# Fitting a nanobody to the helical face of a TIGR00153 protein

A helical surface that mixes greasy and charged side chains poses an awkward chemical problem. A binder has to cover exposed hydrocarbon without burying the neighboring charges away from water or a partner. The target here, a bacterial TIGR00153 family protein, presented such a surface, with alanine, isoleucine and tyrosine lying among lysines and glutamates.

Target sequence: MLKKSFFGGKIEQEVIEKMKRHIEFLCSAFETFKTAMVNQDKELMSSVSDLEREGDIVRREIASSIYEGAFLPFLRPNICKFVEIVDDAFDVVEDAALEYTDVELDDKIKDDCAKIADMNLKMCEMLLIAFESLLSGEDLREKTLAIRIYEKKIDEIKFDLIKKLRAKEVKRFWEGKILSDFIFYLTNISDLIEDASDYLQIINVSLR

Starting nanobody (VHH): EVQLVESGGGLVQAGGSLRLSCVASGITISDDLMAWYRQPPGNERDWVATILGDDGFYADSVKGRFTVSRDNAKNTLYLQMNSLEPEDTATYYCWDFENGIWGQGTLVTVSS

A model of the two together, with the target as the first chain:
């Protein structure tokens, strides 16, 4: 009940709906990325940029509403930071999508990347559930634990991928650069989602 | 309609072993992120172990002593508890992250 009263104003409810839509667009971007990579569909992969643009529009609307006085001043910095991190995740998945069109993945690397893409999506879906739990006053701890466990598993796969990349011979610098950048973007999404969930916990503590 | 039912709890001597089961009905738990939690008497629910695919993740207090696993054919999550200590005394619950449901719990009592 106390958390609902911090979010119960008309402008706060409008911003909350935009924040929810922002995360939903991010989940759509990750789902599109995963499906496009699994199906090797470069046209579908290019639509990740459309979802990034939709996310940026929503982010700007959120920022405008906060400038107009949404939320109590003690909440604004952490809400803004949360939104900024969600927006950063859009940028990184778009960068991965752009690199994907020029990358060549062998079967072992491709399988690991598909696992990471699936876990990135599941982390984003859990981030949305954690956000909804914050609003309803439900416990966040199980949701943020799930996000942390996915991130830990992605870090394990990342370590193995880096070993594979270091052992790989490439004949052209740009072939290696594109592959390395793709892996970097793909494996760093989970850090951003975990950071966003940490800010949900900070906001939750602030509402005591 | 959707249920998680824990079993296998009981009284055991310190140093002993127990195997807990969590049978799911109304859902399929293969590949779900699943966990064991425990609630010691008079305390809050604490995380014990999580399974992701076939990989187990553990709280520091149980690492090396407890093993989480699942049997997809039986739609069942397991917790193998070895080298039990009195501090492990608790009601143990299984949790399905994807469906957001708890079981009703099974009591484990470890006597000194």
């Amino acid at each position: 009940m106390l958390k609902k009263s911090f979010f119960g104003g008309k402008i706060e409810q409008e911003v909350i709906e935009k924040m929810k839509r922002h995360i939903e667009f991010l989940c759509s971007a990750f789902e599109t990325f995963k499906t496009a990579m699994v199906n090797q569909d470069k046209e579908l992969m290019s639509s990740v940029s459309d979802l990034e643009r939709e996310g940026d529009i929503v982010r700007r609307e959120i920022a405008s509403s906060i400038y107009e006085g949404a939320f109590l001043p003690f909440l604004r910095p952490n809400i803004c930071k949360f939104v900024e991190i969600v927006d950063d995740a859009f940028d990184v998945v778009e960068d991965a999508a752009l690199e994907y069109t020029d990358v060549e993945l062998d079967d072992k690397i491709k399988d690991d990347c598909a696992k990471i893409a699936d876990m990135n999506l599941k982390m984003c879906e859990m981030l949305l559930i954690a956000f909804e739990s914050l609003l309803s006053g439900e416990d966040l701890r199980e949701k943020t634990l799930a996000i942390r466990i996915y991130e830990k598993k992605i870090d394990e796969i990342k370590f193995d991928l880096i070993k594979k990349l270091r052992a790989k011979e490439v004949k052209r610098f740009w072939e290696g650069k594109i592959l390395s950048d793709f892996i970097f973007y793909l494996t760093n999404i989970s850090d951003l989602i975990e950071d966003a969930s940490d800010y949900l916990q900070i906001i939750n503590v602030s509402l005591r | 309609e959707v249920q998680l039912v824990e079993s296998g709890g009981g009284l055991v001597q310190a140093g002993g072993s127990l195997r807990l089961s969590c049978v799911a009905s109304g859902i399929t738990i293969s590949d779900d992120l699943m966990a064991w939690y425990r609630q010691p008497p008079g305390n809050e629910r604490d995380w014990v172990a999580t399974i992701l695919g076939d990989d187990g993740f553990y709280a520091d207090s149980v690492k090396g002593r407890f093993t989480v696993s699942r049997d997809n054919a039986k739609n069942t999550l397991y917790l193998q508890m070895n080298s039990l200590e009195p501090e492990d005394t608790a009601t143990y619950y299984c949790w399905d992250f994807e469906n957001g449901i708890w079981g009703q719990g099974t009591l484990v009592t470890v006597s000194s």

All structures were computer models, and their effects on binding were predicted rather than measured. Residues are numbered sequentially along each chain, without an antibody numbering scheme. Each mutant was made from, and compared with, the best design so far, called the reference.

## 1. Asp55 to Asn

The binder's Asp55, in CDR2, formed a salt bridge with the target's Lys153 but also sat near the like-charged Glu156. Predicted affinity following the edit to Asn fell sharply against the reference.

The mutant had no reliable docked arrangement. Asn keeps the shape of Asp without its charge, so the attraction to Lys153 probably mattered more than any repulsion from Glu156.

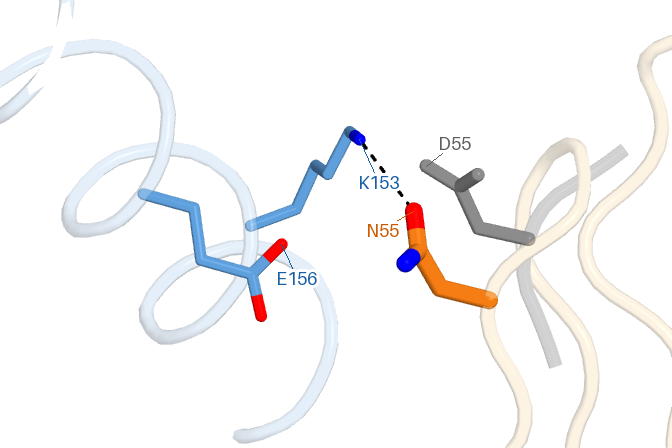
Asp55 to Asn near Lys153 and Glu156, with the old side chain in gray, the new one in orange and target residues in blue. Dashes in these pictures mark polar contacts in a single prediction; the discussion ignores those that don't recur across predictions.

## 2. Leu52 to Gln

Leu52, also in CDR2, rested against the target's Tyr150 and Lys153. Here's what Gln did in the prediction: it lowered affinity a great deal.

The model could not place this mutant with confidence. An aromatic ring and a lysine's hydrocarbon stem make a greasy surface, which a polar amide likely suited poorly.

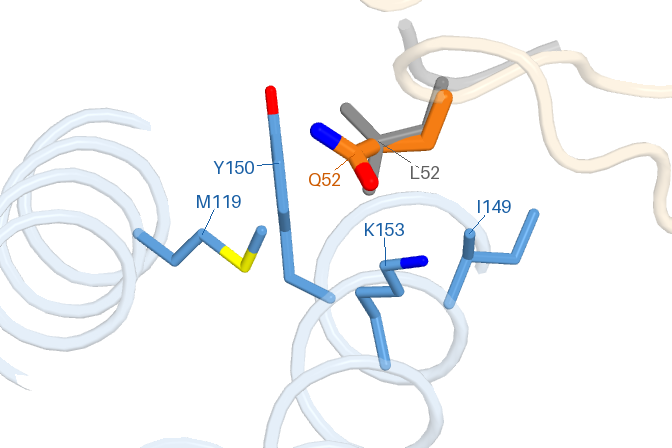
Leu52 to Gln, with the target's Met119, Ile149, Tyr150 and Lys153.

## 3. Phe57 to His

The binder's Phe57, in CDR2, lay across the target's Ile149 and Lys152. With His there, binding was likely to be poorer.

Its position on the target was uncertain. The smaller, more polar ring may have covered Ile149 less effectively.

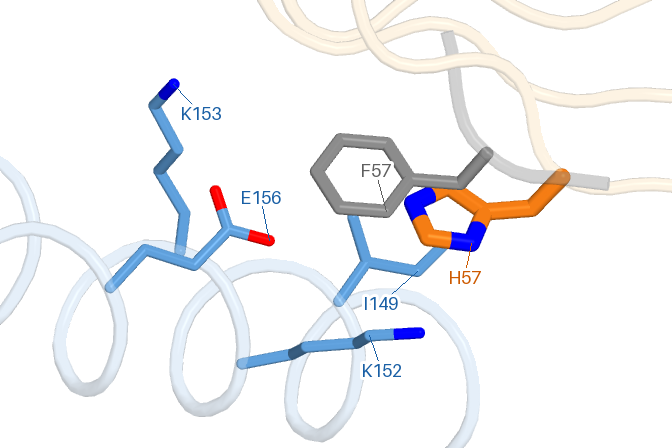
Phe57 to His, with the target's Ile149, Lys152, Lys153 and Glu156.

## 4. Leu52 to Trp

This edit put a large aromatic where the binder's Leu52 met the target's Tyr150 and Lys153. Computed affinity decreased steeply relative to the reference.

No dependable complex emerged. Trp is hydrophobic, but its rigid double ring was probably too bulky for the space.

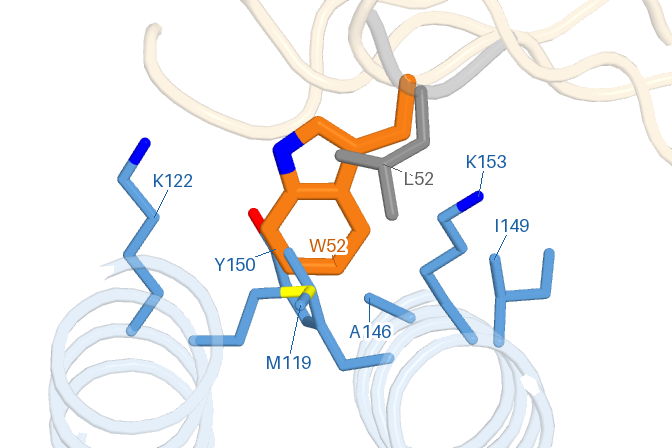
Leu52 to Trp, laid onto the earlier design's pose, with the target's Met119, Lys122, Ala146, Ile149, Tyr150 and Lys153.

## 5. Phe57 to Trp

Trp enlarged the binder ring that covered the target's Ile149 and Lys152. What this did to modelled affinity was lower it severely.

Again the docking was unresolved. Together with His, this suggested that ring size and shape mattered, beyond simply being aromatic.

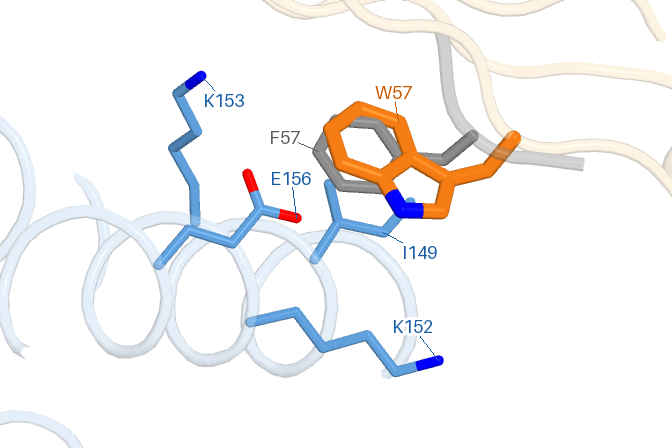
Phe57 to Trp, with the target's Ile149, Lys152, Lys153 and Glu156.

## 6. Leu52 to Met

Met offered a flexible, unbranched alternative to the binder's Leu52 beside the target's Tyr150 and Lys153. With this edit, binding was expected to be weaker.

Met52 kept those partners and also reached Ile149, so the contacts did not explain the drop. It cost less than Gln or Trp, consistent with a preference for a compact hydrophobe.

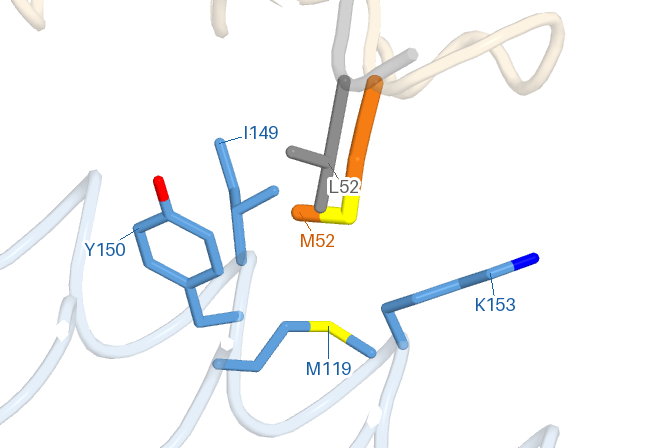
Leu52 to Met, with the target's Met119, Ile149, Tyr150 and Lys153.

## 7. Gly100 to Met

The binder's Gly100, in CDR3, made no lasting contact with the target. Predicted affinity following the edit to Met increased, and the mutant became the reference.

Met100 reached the target's Ile129. It probably added hydrophobic contact without giving up an existing interaction.

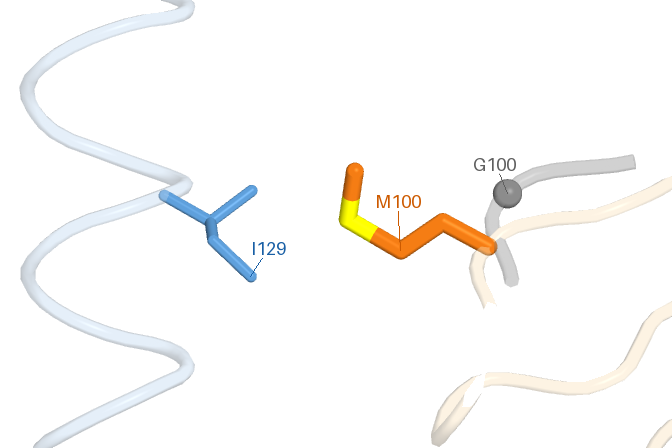
Gly100 to Met, with the target's Ile129.

## 8. Leu33 to Ile

Leu33, in CDR1, touched the target's Ala146 and Tyr150. Here's what swapping it for its isomer Ile did: it reduced computed affinity.

Ile33 touched both and added Ile149, so the loss was not evident from its partners. Branching next to the backbone may have made the fit less comfortable.

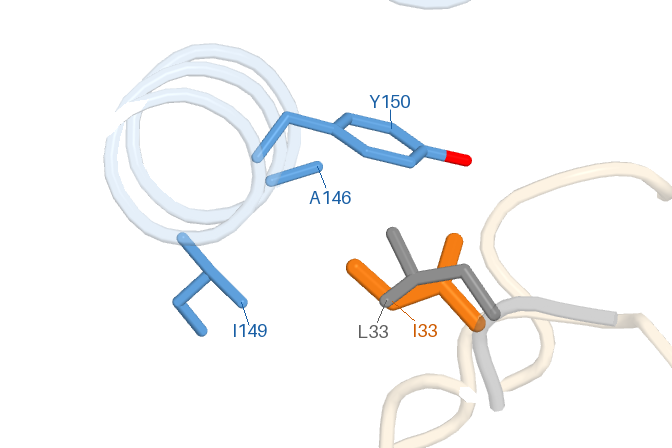
Leu33 to Ile, with the target's Ala146, Ile149 and Tyr150.

## 9. Phe57 to Tyr

This edit added a hydroxyl to the binder ring lying on the target's Ile149 and Lys152. Binding was likely to be better, and Tyr57 joined Met100 in the reference.

The contacts stayed the same, leaving the cause open. Unlike His or Trp, Tyr preserved the benzene ring, and its polar tip plausibly suited the charged surroundings.

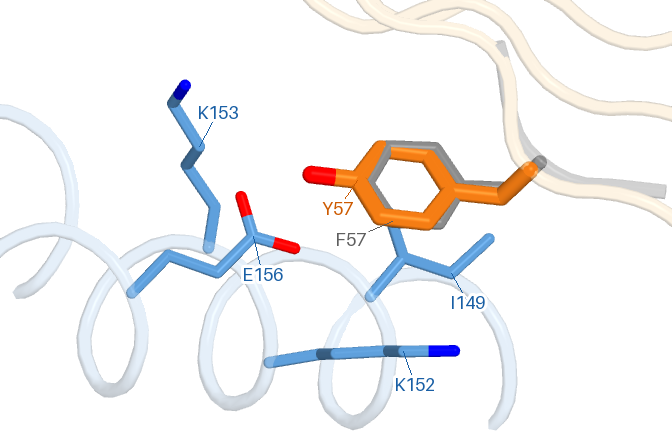
Phe57 to Tyr, with the target's Ile149, Lys152, Lys153 and Glu156.

## 10. Leu33 to Tyr

An aromatic ring replaced the binder's Leu33 against the target's Ala146 and Tyr150. Modelled affinity increased greatly over the reference, and Tyr33 was carried forward.

Tyr33 contacted Ala146, Ile149 and Tyr150, and the interface adjusted around it. The binder's Trp47 gained contact with Ile149, its Tyr57 hydrogen-bonded to Glu156, and its Phe97 left Glu142 and picked up Lys122. Ile33 had touched the same target residues as Tyr33, so the benefit probably came from how the flat ring fitted and reseated its neighbors.

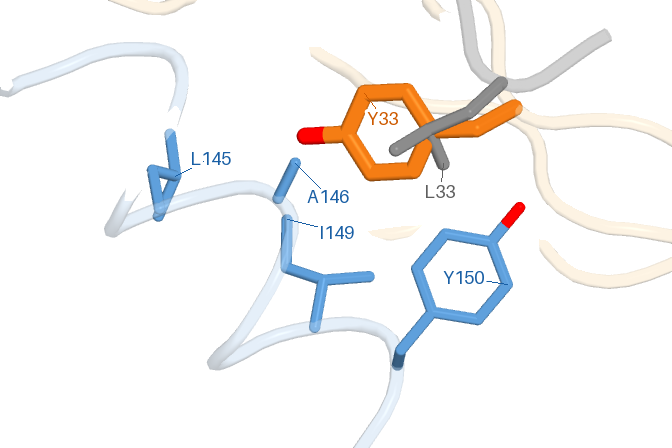
Leu33 to Tyr, with the target's Leu145, Ala146, Ile149 and Tyr150.

## 11. Tyr33 to Trp

The binder's Tyr33 sat on the target's Ala146, Ile149 and Tyr150. The effect of Trp on predicted affinity was to cut it drastically.

The model gave no trustworthy binding arrangement. A spot that accommodated one ring apparently lacked room for two.

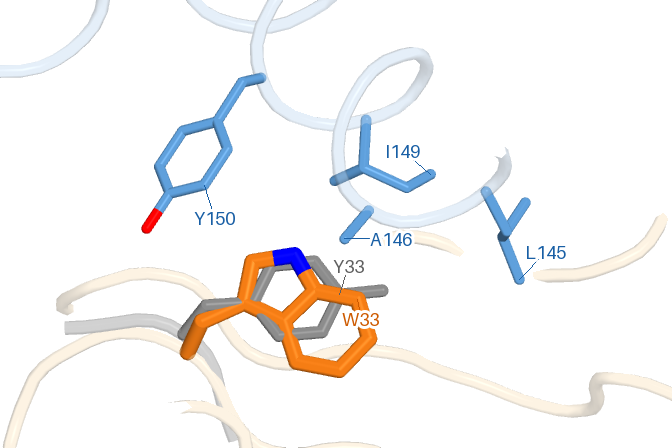
Tyr33 to Trp, with the target's Leu145, Ala146, Ile149 and Tyr150.

## 12. Tyr33 to Arg

Arg put a long, charged side chain where the binder's Tyr33 covered the target's Ala146, Ile149 and Tyr150. Binding was expected to be far poorer.

This mutant's placement was also doubtful. The largely nonpolar patch likely offered little compensation for taking a charge out of water.

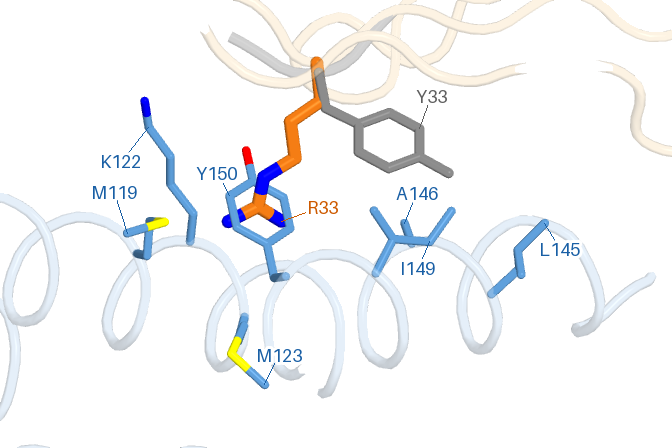
Tyr33 to Arg, laid onto the earlier design's pose, with the target's Met119, Lys122, Met123, Leu145, Ala146, Ile149 and Tyr150.

## 13. Tyr57 to Arg

The binder's Tyr57 leaned on the target's Ile149 and Lys152 and hydrogen-bonded to Glu156. Computed affinity following the edit to Arg dropped far below the reference.

No convincing pose was found. Arg could in principle pair with Glu156, but it removed the ring and brought positive charge toward Lys152 and Lys153, either of which may have hurt.

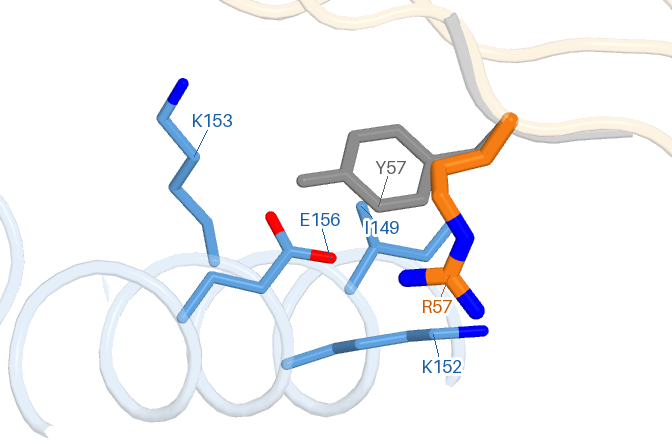
Tyr57 to Arg, laid onto the earlier design's pose, with the target's Ile149, Lys152, Lys153 and Glu156.

## 14. Tyr57 to Asp

Asp put a negative charge in place of the binder's Tyr57, beside the target's Ile149, Lys152 and Glu156. Here's what that did: it lowered predicted affinity heavily.

Asp57 still touched Ile149 and formed a salt bridge with Lys152, while the binder's Glu98 formed one with Lys122. But the hydrogen bond to Glu156 disappeared, and the binder's Trp47, Phe97 and Met100 lost contact with Ile149, Ala146 and Lys143, respectively. Exposed salt bridges seemed a poor trade for the ring and the packing it supported.

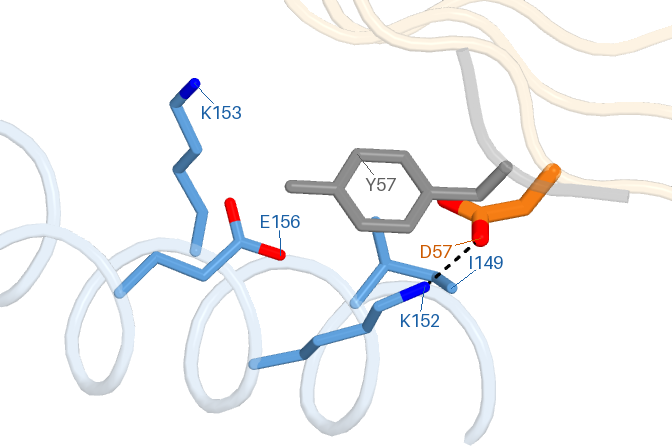
Tyr57 to Asp, with the target's Ile149, Lys152, Lys153 and Glu156.

## 15. Asp32 to Glu

In the reference, CDR1's Asp32 formed a salt bridge with the target's Lys122 and a hydrogen bond with Tyr150. With the longer Glu, binding was likely to be comparable, and the reference kept Asp.

Glu32 made no persistent target contact. Losing those polar interactions at no clear cost suggested that they contributed little, perhaps because water competed for them.

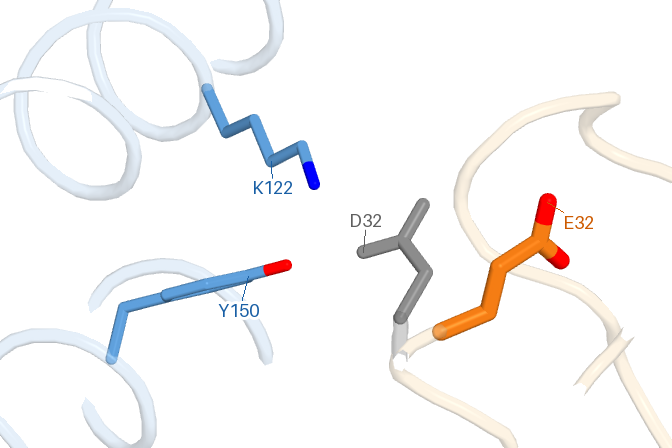
Asp32 to Glu, with the target's Lys122 and Tyr150.

## What this target wants from a binder

The best design combined Gly100 to Met, Phe57 to Tyr and Leu33 to Tyr. It had a confidently modelled interface and was predicted to bind far better than the starting nanobody.

Final sequence: EVQLVESGGGLVQAGGSLRLSCVASGITISDDYMAWYRQPPGNERDWVATILGDDGYYADSVKGRFTVSRDNAKNTLYLQMNSLEPEDTATYYCWDFENMIWGQGTLVTVSS

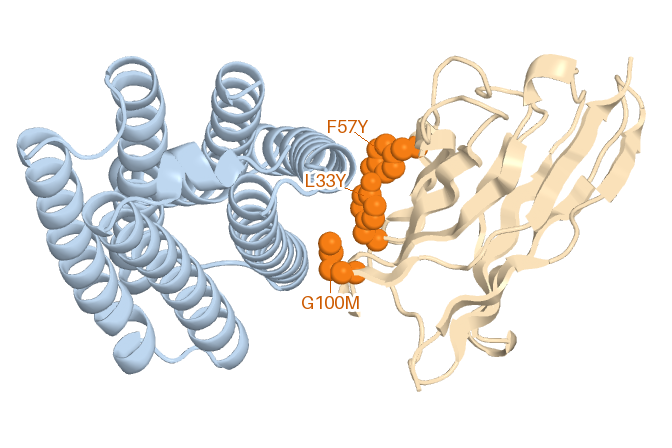
The final complex, with the target in pale blue, the binder in pale orange and the side chains that differ from the start as orange spheres.

The predictions favored close, well-sized packing around the target's Ala146, Ile149 and Tyr150. On the binder, that meant Tyr at 33, compact Leu at 52, and Tyr at 57, whose hydroxyl could reach Glu156. Met at 100 extended the hydrophobic coverage, finally touching the target's Met126, Ile129 and Lys143. Among binder charges, Asp55 facing Lys153 appeared worth keeping, whereas position 32 tolerated either acid.

Unedited binder residues completed the interface, though their importance went untested. Tyr37, Trp95 and Trp102 surrounded the target's Glu142, Trp47 and Thr50 met Ile149, Phe97 spanned Lys122 to Tyr150, and Glu44 paired with Arg141.

The predictions disfavored Trp at 33, 52 or 57, a polar amide at 52 or 55, and a charge in place of either favored tyrosine. Even the milder swaps to Ile33, Met52 and His57 lost ground, so fit appeared to count for more than bulk or touching additional residues.